# A minibinder against a BPL/LPL catalytic domain-containing protein

The target was a BPL/LPL catalytic domain-containing protein from unclassified Elusimicrobiota.

Target sequence: MNKQRYRFLSSAPDTGENNMALDETLFLRAVGEKQPPCLRLYTWLSPCVTIGYFQKHGEFKAYGVPVIRRMTGGLGVRHGRDISYCFTADESSWPWVYDQEKTYQLIHTALRRGLQLLSFKAEFYSGFSAPSGLCVQTFFPYDLHIGGIKIVGSCQRRRGKTLLQQGSIHLPSQVDFDKAAQAIGQAMEDERNVILERSTLTPEETATKNELRLKYLSTEWNNKL

Starting binder sequence: KDEEDEEEDEEIILFLADLYQILEKLMLFVFKRQMELERERKKNRKSGGGGDGDEEIERELRRLKEMLRVLFFLKQIVEELEDEFDEEREREEN

In silico complex, binder last:
Amino acid sequence: MNKQRYRFLSSAPDTGENNMALDETLFLRAVGEKQPPCLRLYTWLSPCVTIGYFQKHGEFKAYGVPVIRRMTGGLGVRHGRDISYCFTADESSWPWVYDQEKTYQLIHTALRRGLQLLSFKAEFYSGFSAPSGLCVQTFFPYDLHIGGIKIVGSCQRRRGKTLLQQGSIHLPSQVDFDKAAQAIGQAMEDERNVILERSTLTPEETATKNELRLKYLSTEWNNKL
Amino acid sequence: KDEEDEEEDEEIILFLADLYQILEKLMLFVFKRQMELERERKKNRKSGGGGDGDEEIERELRRLKEMLRVLFFLKQIVEELEDEFDEEREREEN
């Protein structure tokens, strides 16, 4: 009776606009009413690029795939074969809402453990001396890498007393999504000492997602910068 | 909605975006300095070091930690201002 309960969603593959719309749906609900922490894992139906809230759209035209603006900051990310996640929580159940590094560390520690269960030995970034000088991406504390290649990075957004963290897991070889979701879910339970309760969308969440999908298709949102 | 109002909105959005990017770059700079100092501290401890060099590194690390805290707080203010601006635009369009 003393373990917290997190909501756990593992979604079918979806378009970029639906994935971003659902992440925002969960975030807005957590802003508007008290919710348990929520972890959602998902994949992508087709290649796209997501860009940070404050990035300029024109810098990504040359990729030749849809460009979709997300609610979190940070840099552009190519999607298609990666496993992505979102985590939402308010201050009542996640006291680190305003501690950027601690939130990043705690979530990425669980991800590292989950990847170890899948036989990927990912390590935290620990310095500037990466093997092979071909990695051009910026590393932050607690980014995960295999052999100097970044495989997990994440971005955050806050509103009121609520956090959203979105991230992407780019593994060097394909993994069955259900097995990955099970491993990552188990690792989150073990690292946070919580129970993940599998869930489905409510009718209200589905309606909000469908409305927000139009935003993530629009030039008004995606090209606002 | 006239052209003057749209230009003012674009200027505010671009200003907030530029400010956020500057804060991100400053945080990256401070973080890189922290990693350099952590490497120096590790070298000093391996060679049997200590004393004044370690104390100066510790003081600078504390200073850099405070700088990061302030920069993060400023980033949160920019996000809050953007939220307030978006709420005003939504009210005007409804």

All structures and outcomes described here were computed predictions, unverified by measurement.

## E79→S

In predicted binding, E79→S was a step backward from the baseline, the best design so far and here the starting sequence. Serine, on the binder's second helix, still lay against target R157 as glutamate had, but binder Q76 lost contact with target Y98. The shorter, neutral side chain may have complemented the arginine less well.

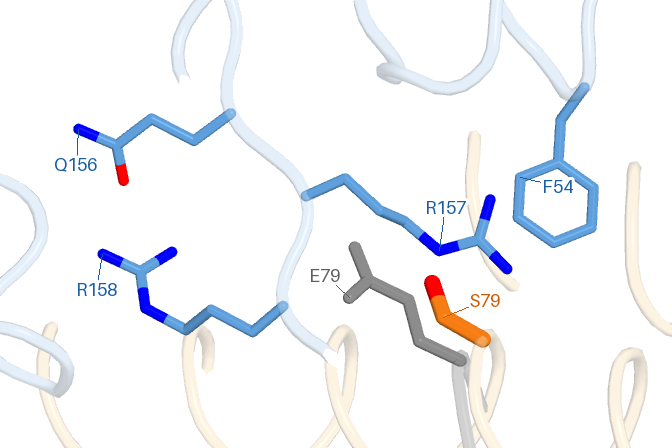
E79→S beside target F54, Q156, R157 and R158, with the old side chain gray, the new one orange and target residues blue. Throughout, dashed lines are the polar contacts of just the one model drawn; only those that persist from model to model count as bonds in the text.

## Y20→W

Y20→W was predicted to improve binding, and the variant became the baseline. On the binder's first helix, tryptophan kept tyrosine's contact with target F54 and also reached target G73. Glycine leaves its backbone exposed, plausibly offering a surface for the broader ring. Elsewhere, binder E24 and M35 met target F140 and P141, respectively, and binder R39 hydrogen-bonded to the backbone of target G127.

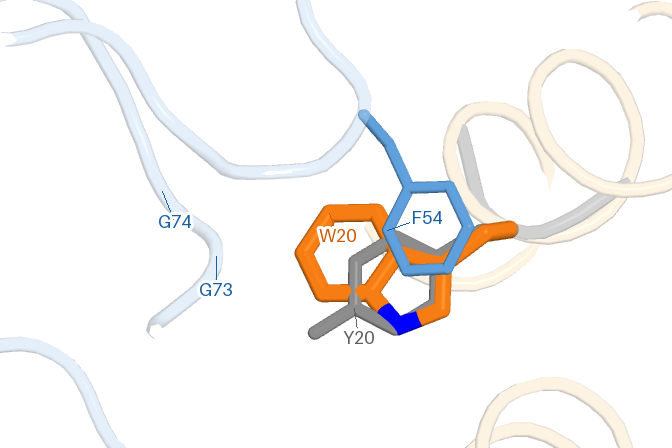
Y20→W beside target F54, G73 and G74.

## F72→L + E79→R

The modelled interaction of the F72→L + E79→R variant lost much strength against the baseline, and the binder could not be placed reliably. Binder F72 had rested on target Y98, Q100 and R158, while binder E79 had touched target F54 and formed a salt bridge with R157. Repulsion between arginines was a plausible cause, but the mutations were not separated.

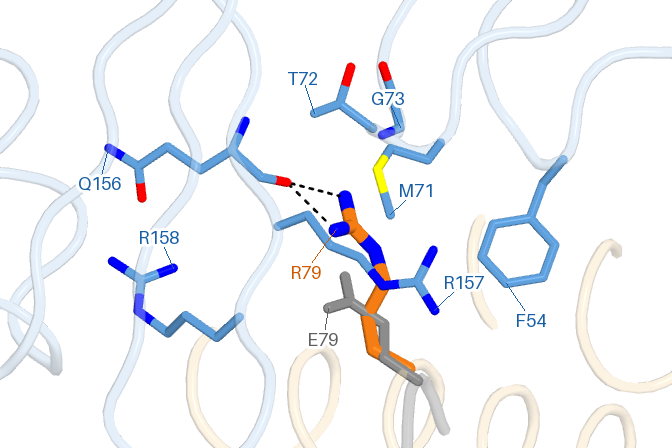
E79→R among target residues including F54, R157 and R158.

## L28→R

L28→R gave a binder predicted to hold the target more loosely than the baseline. Leucine on the first helix had leaned against target T138; arginine found no lasting partner, and the binder sat differently. A charged group may have been ill suited to this packing site.

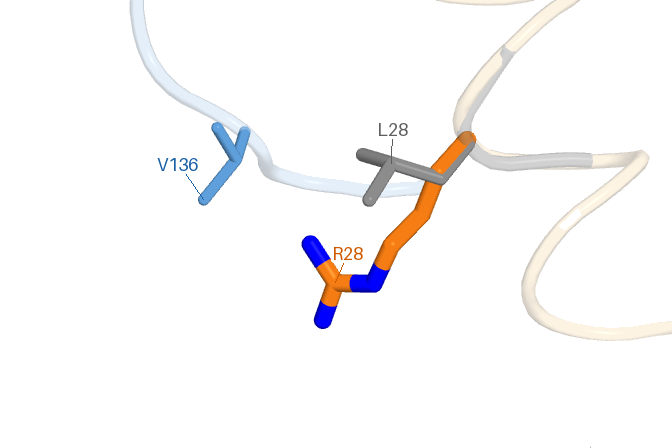
L28→R near target V136, with the old binder superimposed on the new pose.

## E24→T + D83→L

For E24→T + D83→L, the prediction was greatly weakened binding relative to the baseline. No dependable bound arrangement emerged. Binder E24 had contacted target F140, and binder D83 had formed salt bridges with target R157 and R159. Leucine could not supply that pairing, although either mutation might have caused the decline.

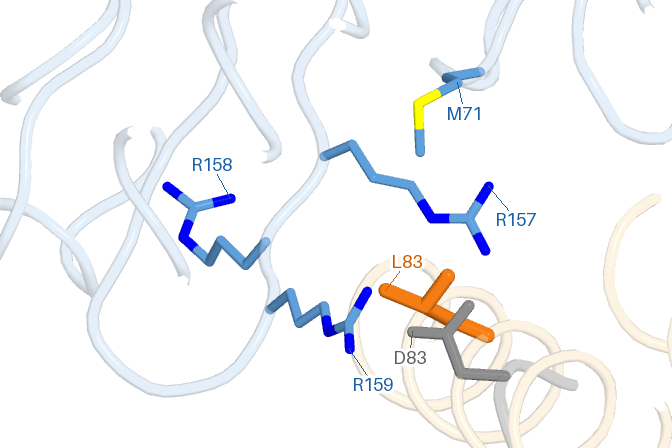
D83→L beside target M71, R157, R158 and R159.

## E79→L

In terms of computed binding, E79→L was a large step back from the baseline. Leucine kept contact with target F54 and R157 and added Y53, but gave up the salt bridge to R157. The binder shifted, and its E24, M35 and R39 lost their contacts with target F140, P141 and G127. Extra nonpolar contact apparently could not replace glutamate beside this basic strand.

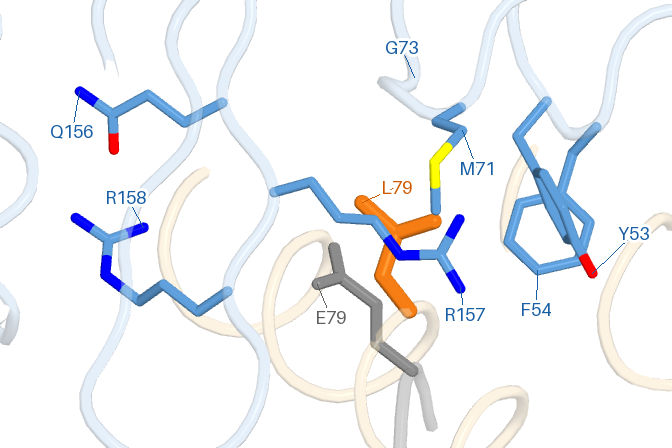
E79→L among target residues including Y53, F54 and R157.

## R39→A + E79→N

R39→A + E79→N was predicted to impair binding. Alanine lost the hydrogen bond to the backbone of target G127, and asparagine only grazed target F54, Q156 and R157, without a salt bridge. Each helix thus surrendered a polar contact, and either loss could have mattered.

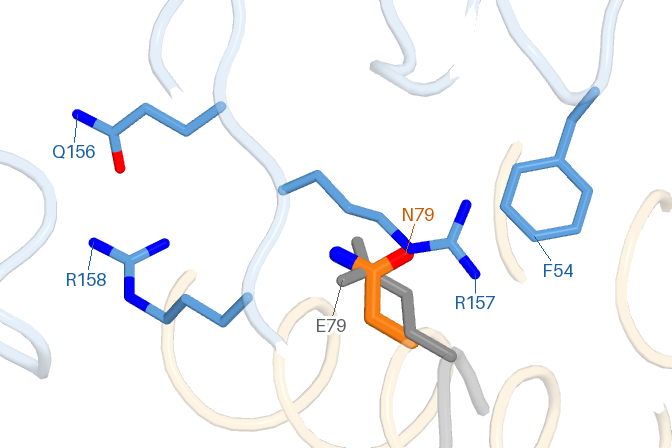
E79→N beside target F54, Q156, R157 and R158.

## W20→M

The predicted interaction of the W20→M variant was far weaker than the baseline's. Methionine still touched target F54 but no longer reached G73, and binder E24, M35 and E79 also lost contacts. Together with the tyrosine comparison, this suggested that the site favored a broad, rigid ring over a flexible nonpolar chain.

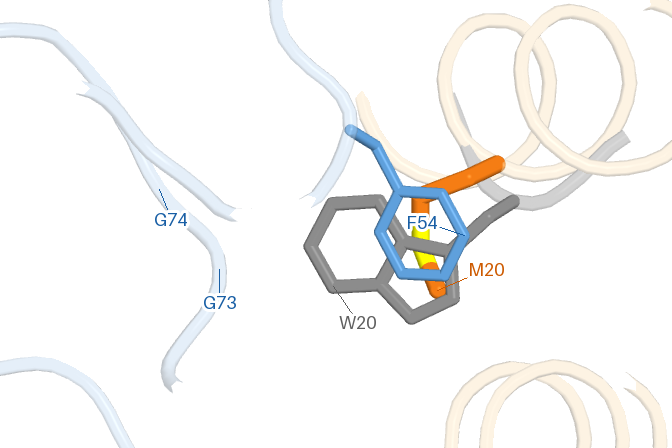
W20→M beside target F54, G73 and G74.

## E24→L

E24→L produced a binder expected to be much looser than the baseline. Leucine retained target F140 and added target L75, but the binder moved, and its M35, R39 and F72 lost contacts with target P141, G127 and Y98. The local gain may have come at the expense of the wider fit.

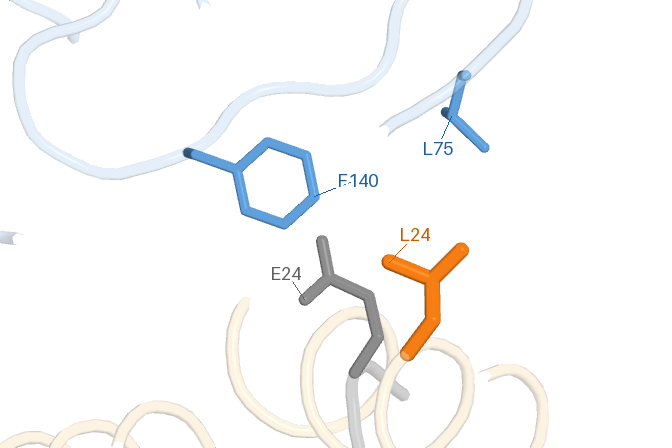
E24→L beside target L75 and F140.

## L28→F + F72→Y

For L28→F + F72→Y, the computed verdict was weaker binding than the baseline. Phenylalanine lay on target T138 much as leucine had. Tyrosine kept target Q100, hydrogen-bonding to it through its own backbone, but lost target Y98 and R158. Binder M35 and R39 also lost contacts. Added bulk at either site may have disturbed the fit.

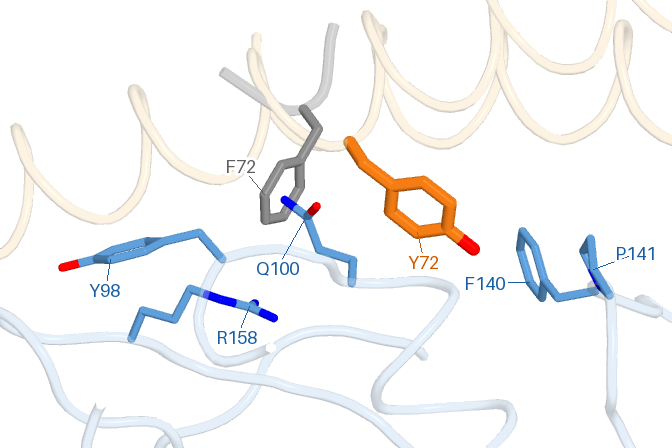
F72→Y among target residues including Y98, Q100 and R158.

## D83→E

In predicted binding, D83→E was neither a gain nor a loss, and the baseline stood. In a different pose, glutamate exchanged aspartate's salt bridges with target R157 and R159 for packing against R157 and R158 and a hydrogen bond to the R158 backbone. The new contacts may have offset those lost.

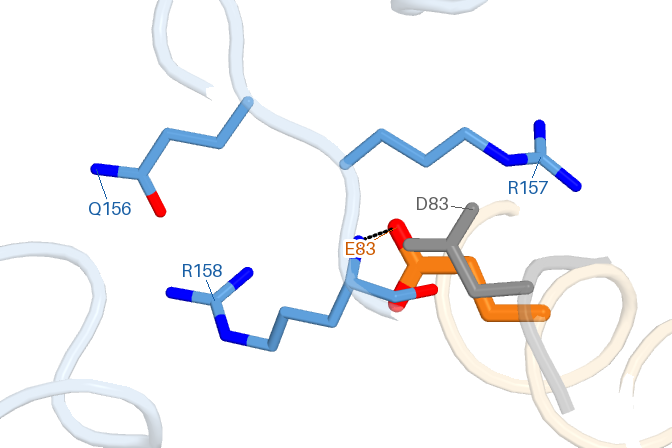
D83→E beside target Q156, R157 and R158, with the old binder superimposed on the new pose.

## E82→Q

E82→Q severely impaired the computed binding. Glutamate had hydrogen-bonded to target Y53, rested against Y53 and F54, and paired with target K224. Glutamine retained only the packing against Y53, while binder I13 and M35 lost contacts elsewhere. Keeping a side chain of this size without its polar interactions may have been costly.

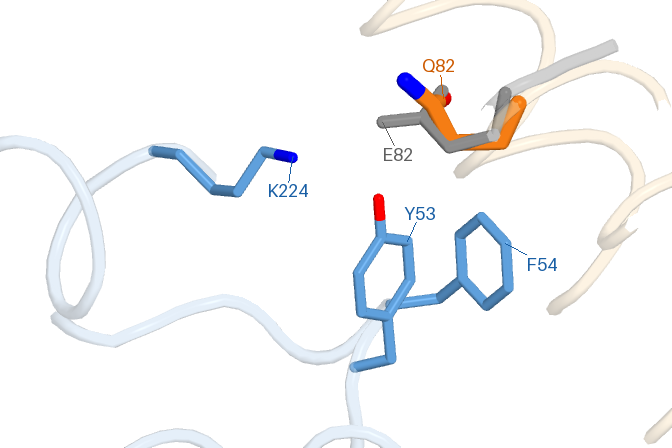
E82→Q beside target Y53, F54 and K224.

## E24→Q

The modelled interaction of the E24→Q variant fell far below the baseline in strength. Glutamine touched target L75 in place of F140, the binder shifted, and its F72 and Q76 both left target Y98. As with leucine, a neutral residue here accompanied a displaced pose, suggesting that glutamate helped set the alignment, though no charged partner explained how.

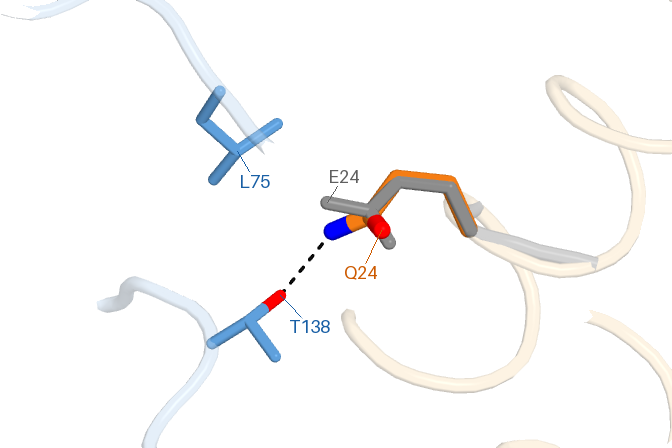
E24→Q beside target L75 and T138, with the old binder superimposed on the new pose.

## R39→K + E79→Q

R39→K + E79→Q yielded a binder predicted to be looser than the baseline. Lysine preserved the charge but not the hydrogen bond to target G127; glutamine stayed against target R157 without the salt bridge. Binder W20 also slipped from target G73. Chemical similarity seemed insufficient at one or both positions.

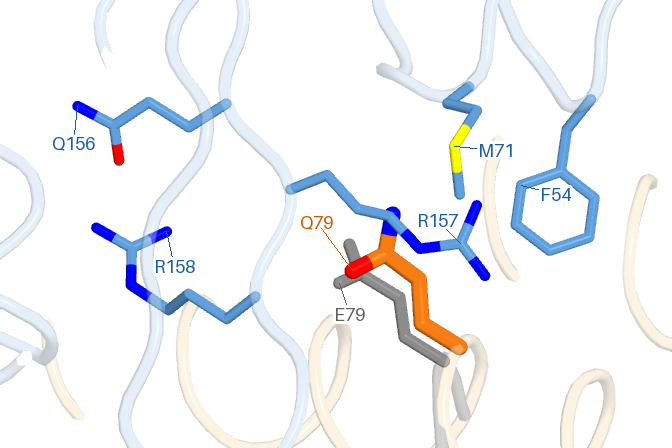
E79→Q among target residues including F54, R157 and R158.

## F31→M + F72→Q

For F31→M + F72→Q, the prediction was unchanged binding, and the baseline was retained. Methionine kept target P141 but lost F140, and glutamine kept only target Q100. Binder K75, Q76 and E79 gained hydrogen bonds to target Q100, G160 and R157. These perhaps balanced the reduced packing and the loss of the binder's R39 hydrogen bond and E79 salt bridge.

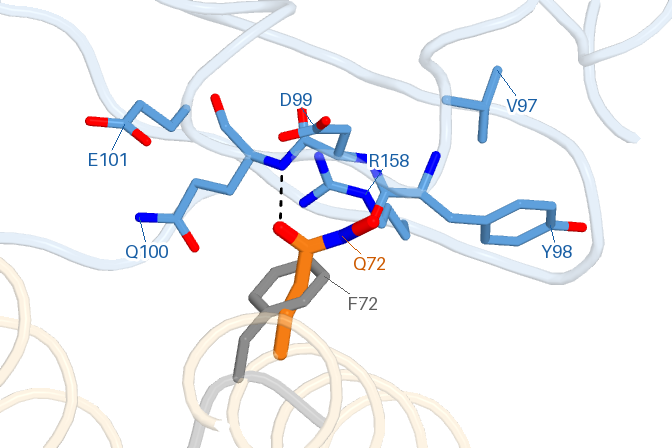
F72→Q among target residues including Y98, Q100 and R158.

## K32→M + E82→G

In computed binding, K32→M + E82→G was an improvement over the baseline, and both mutations were carried forward. Neither residue at binder position 32 made a persistent contact in this comparison. Glycine gave up the salt bridge with target K224 but hydrogen-bonded to target Y53 through its backbone, and binder L16 gained target F54. Removing the side chain may have allowed an approach that glutamine had not, although neither mutation was tested alone.

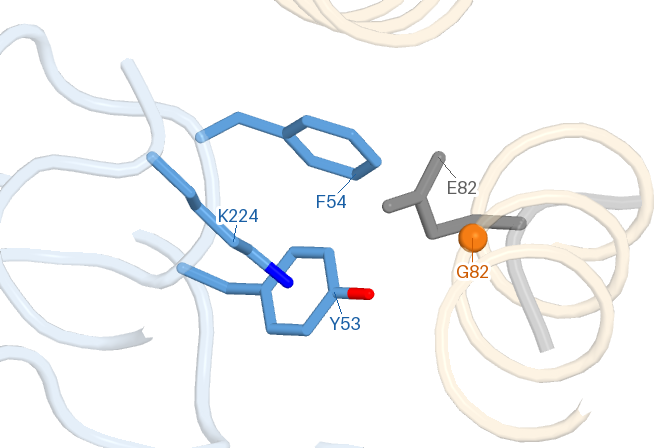
E82→G beside target Y53, F54 and K224.

## F31→M + F72→N

F31→M + F72→N was predicted to strengthen binding, and the pair joined the baseline. Methionine kept target F140 and P141 and added E101, whereas asparagine only brushed target Y98, D99 and Q100. Binder M27, L28 and M35 gained contacts with target Q100, F140 and S126, though binder D18 and E79 lost salt bridges to target K56 and R157.

Better seating of the first helix may have outweighed those losses. The earlier F31→M variant had differed in both its partner mutation and its baseline, so no single change could take the credit.

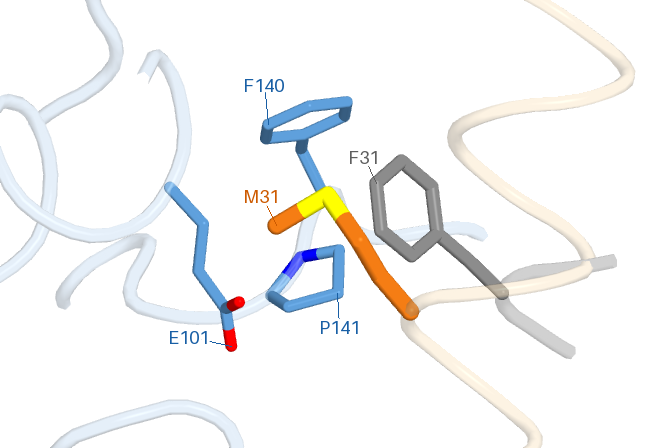
F31→M beside target E101, F140 and P141.

## D86→P

The predicted interaction of the D86→P variant lost strength against the baseline. Aspartate had hydrogen-bonded to target Y53 and paired with target K224; proline held neither, and binder L14 and A17 left target L225. New salt bridges elsewhere did not make up the difference. Proline, lacking a backbone amide hydrogen, may also have disturbed the second helix.

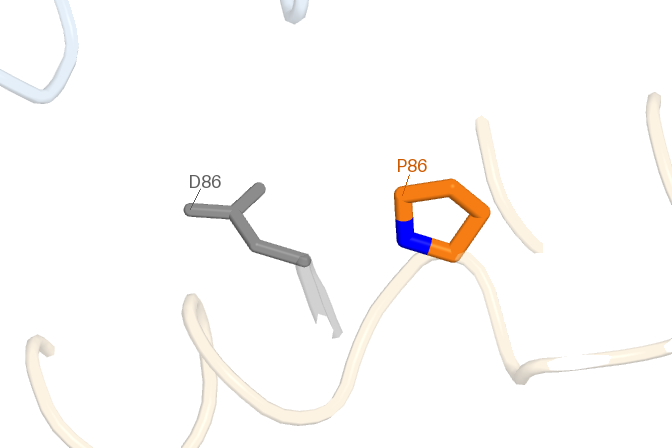
D86→P with the old binder superimposed on the new pose and no target residue near enough to draw.

## The resulting design

The best design carried Y20→W + F31→M + K32→M + F72→N + E82→G. It was predicted to bind far better than the starting sequence, with a confidently modelled interface.

Final binder sequence: KDEEDEEEDEEIILFLADLWQILEKLMLFVMMRQMELERERKKNRKSGGGGDGDEEIERELRRLKEMLRVLNFLKQIVEELGDEFDEEREREEN

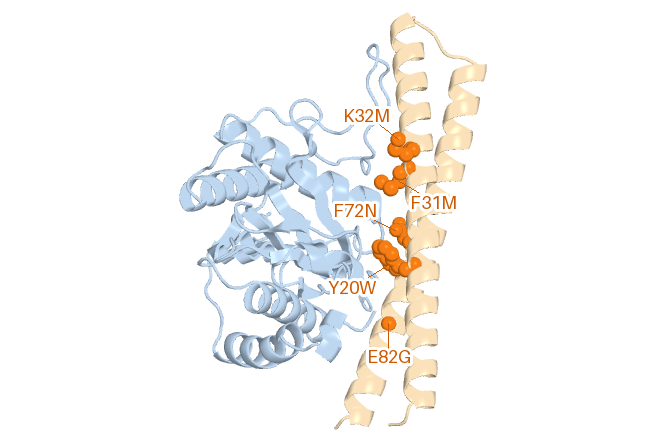
The whole final complex, with the target pale blue, the binder pale orange and side chains that differ from the start as orange spheres.

## What the predictions favored

On the binder's first helix, the predictions favored nonpolar packing against the target's loops. Tryptophan at position 20, spanning target F54 and G73, had the clearest support. Binder I13, L14 and A17 covered target L225, while binder L28 and the methionines at 31, 32 and 35 covered the target surface around Y125, F128, F140 and P141. Binder R39 supplied a hydrogen bond to the target backbone, and glutamate was preferred at 24 despite having no steady contact in the final model.

On the second helix, they favored acidic residues: binder E79 and D83 beside target R157 to R159, and binder D86 beside target Y53 and K224. Glutamate was tolerated at 83, and E79 did not always need to form a salt bridge. Glycine at 82 and asparagine at 72 were favored only as members of pairs, and aromatic rings at 31 and 72 appeared dispensable.

The changes to avoid in the binder, by these predictions, were a smaller side chain at 20, neutral replacements at 24 or 79, arginine at 28, glutamine at 82 and proline at 86. Added hydrophobic contact at 24 or 79 was a poor exchange for the alignment of the whole interface.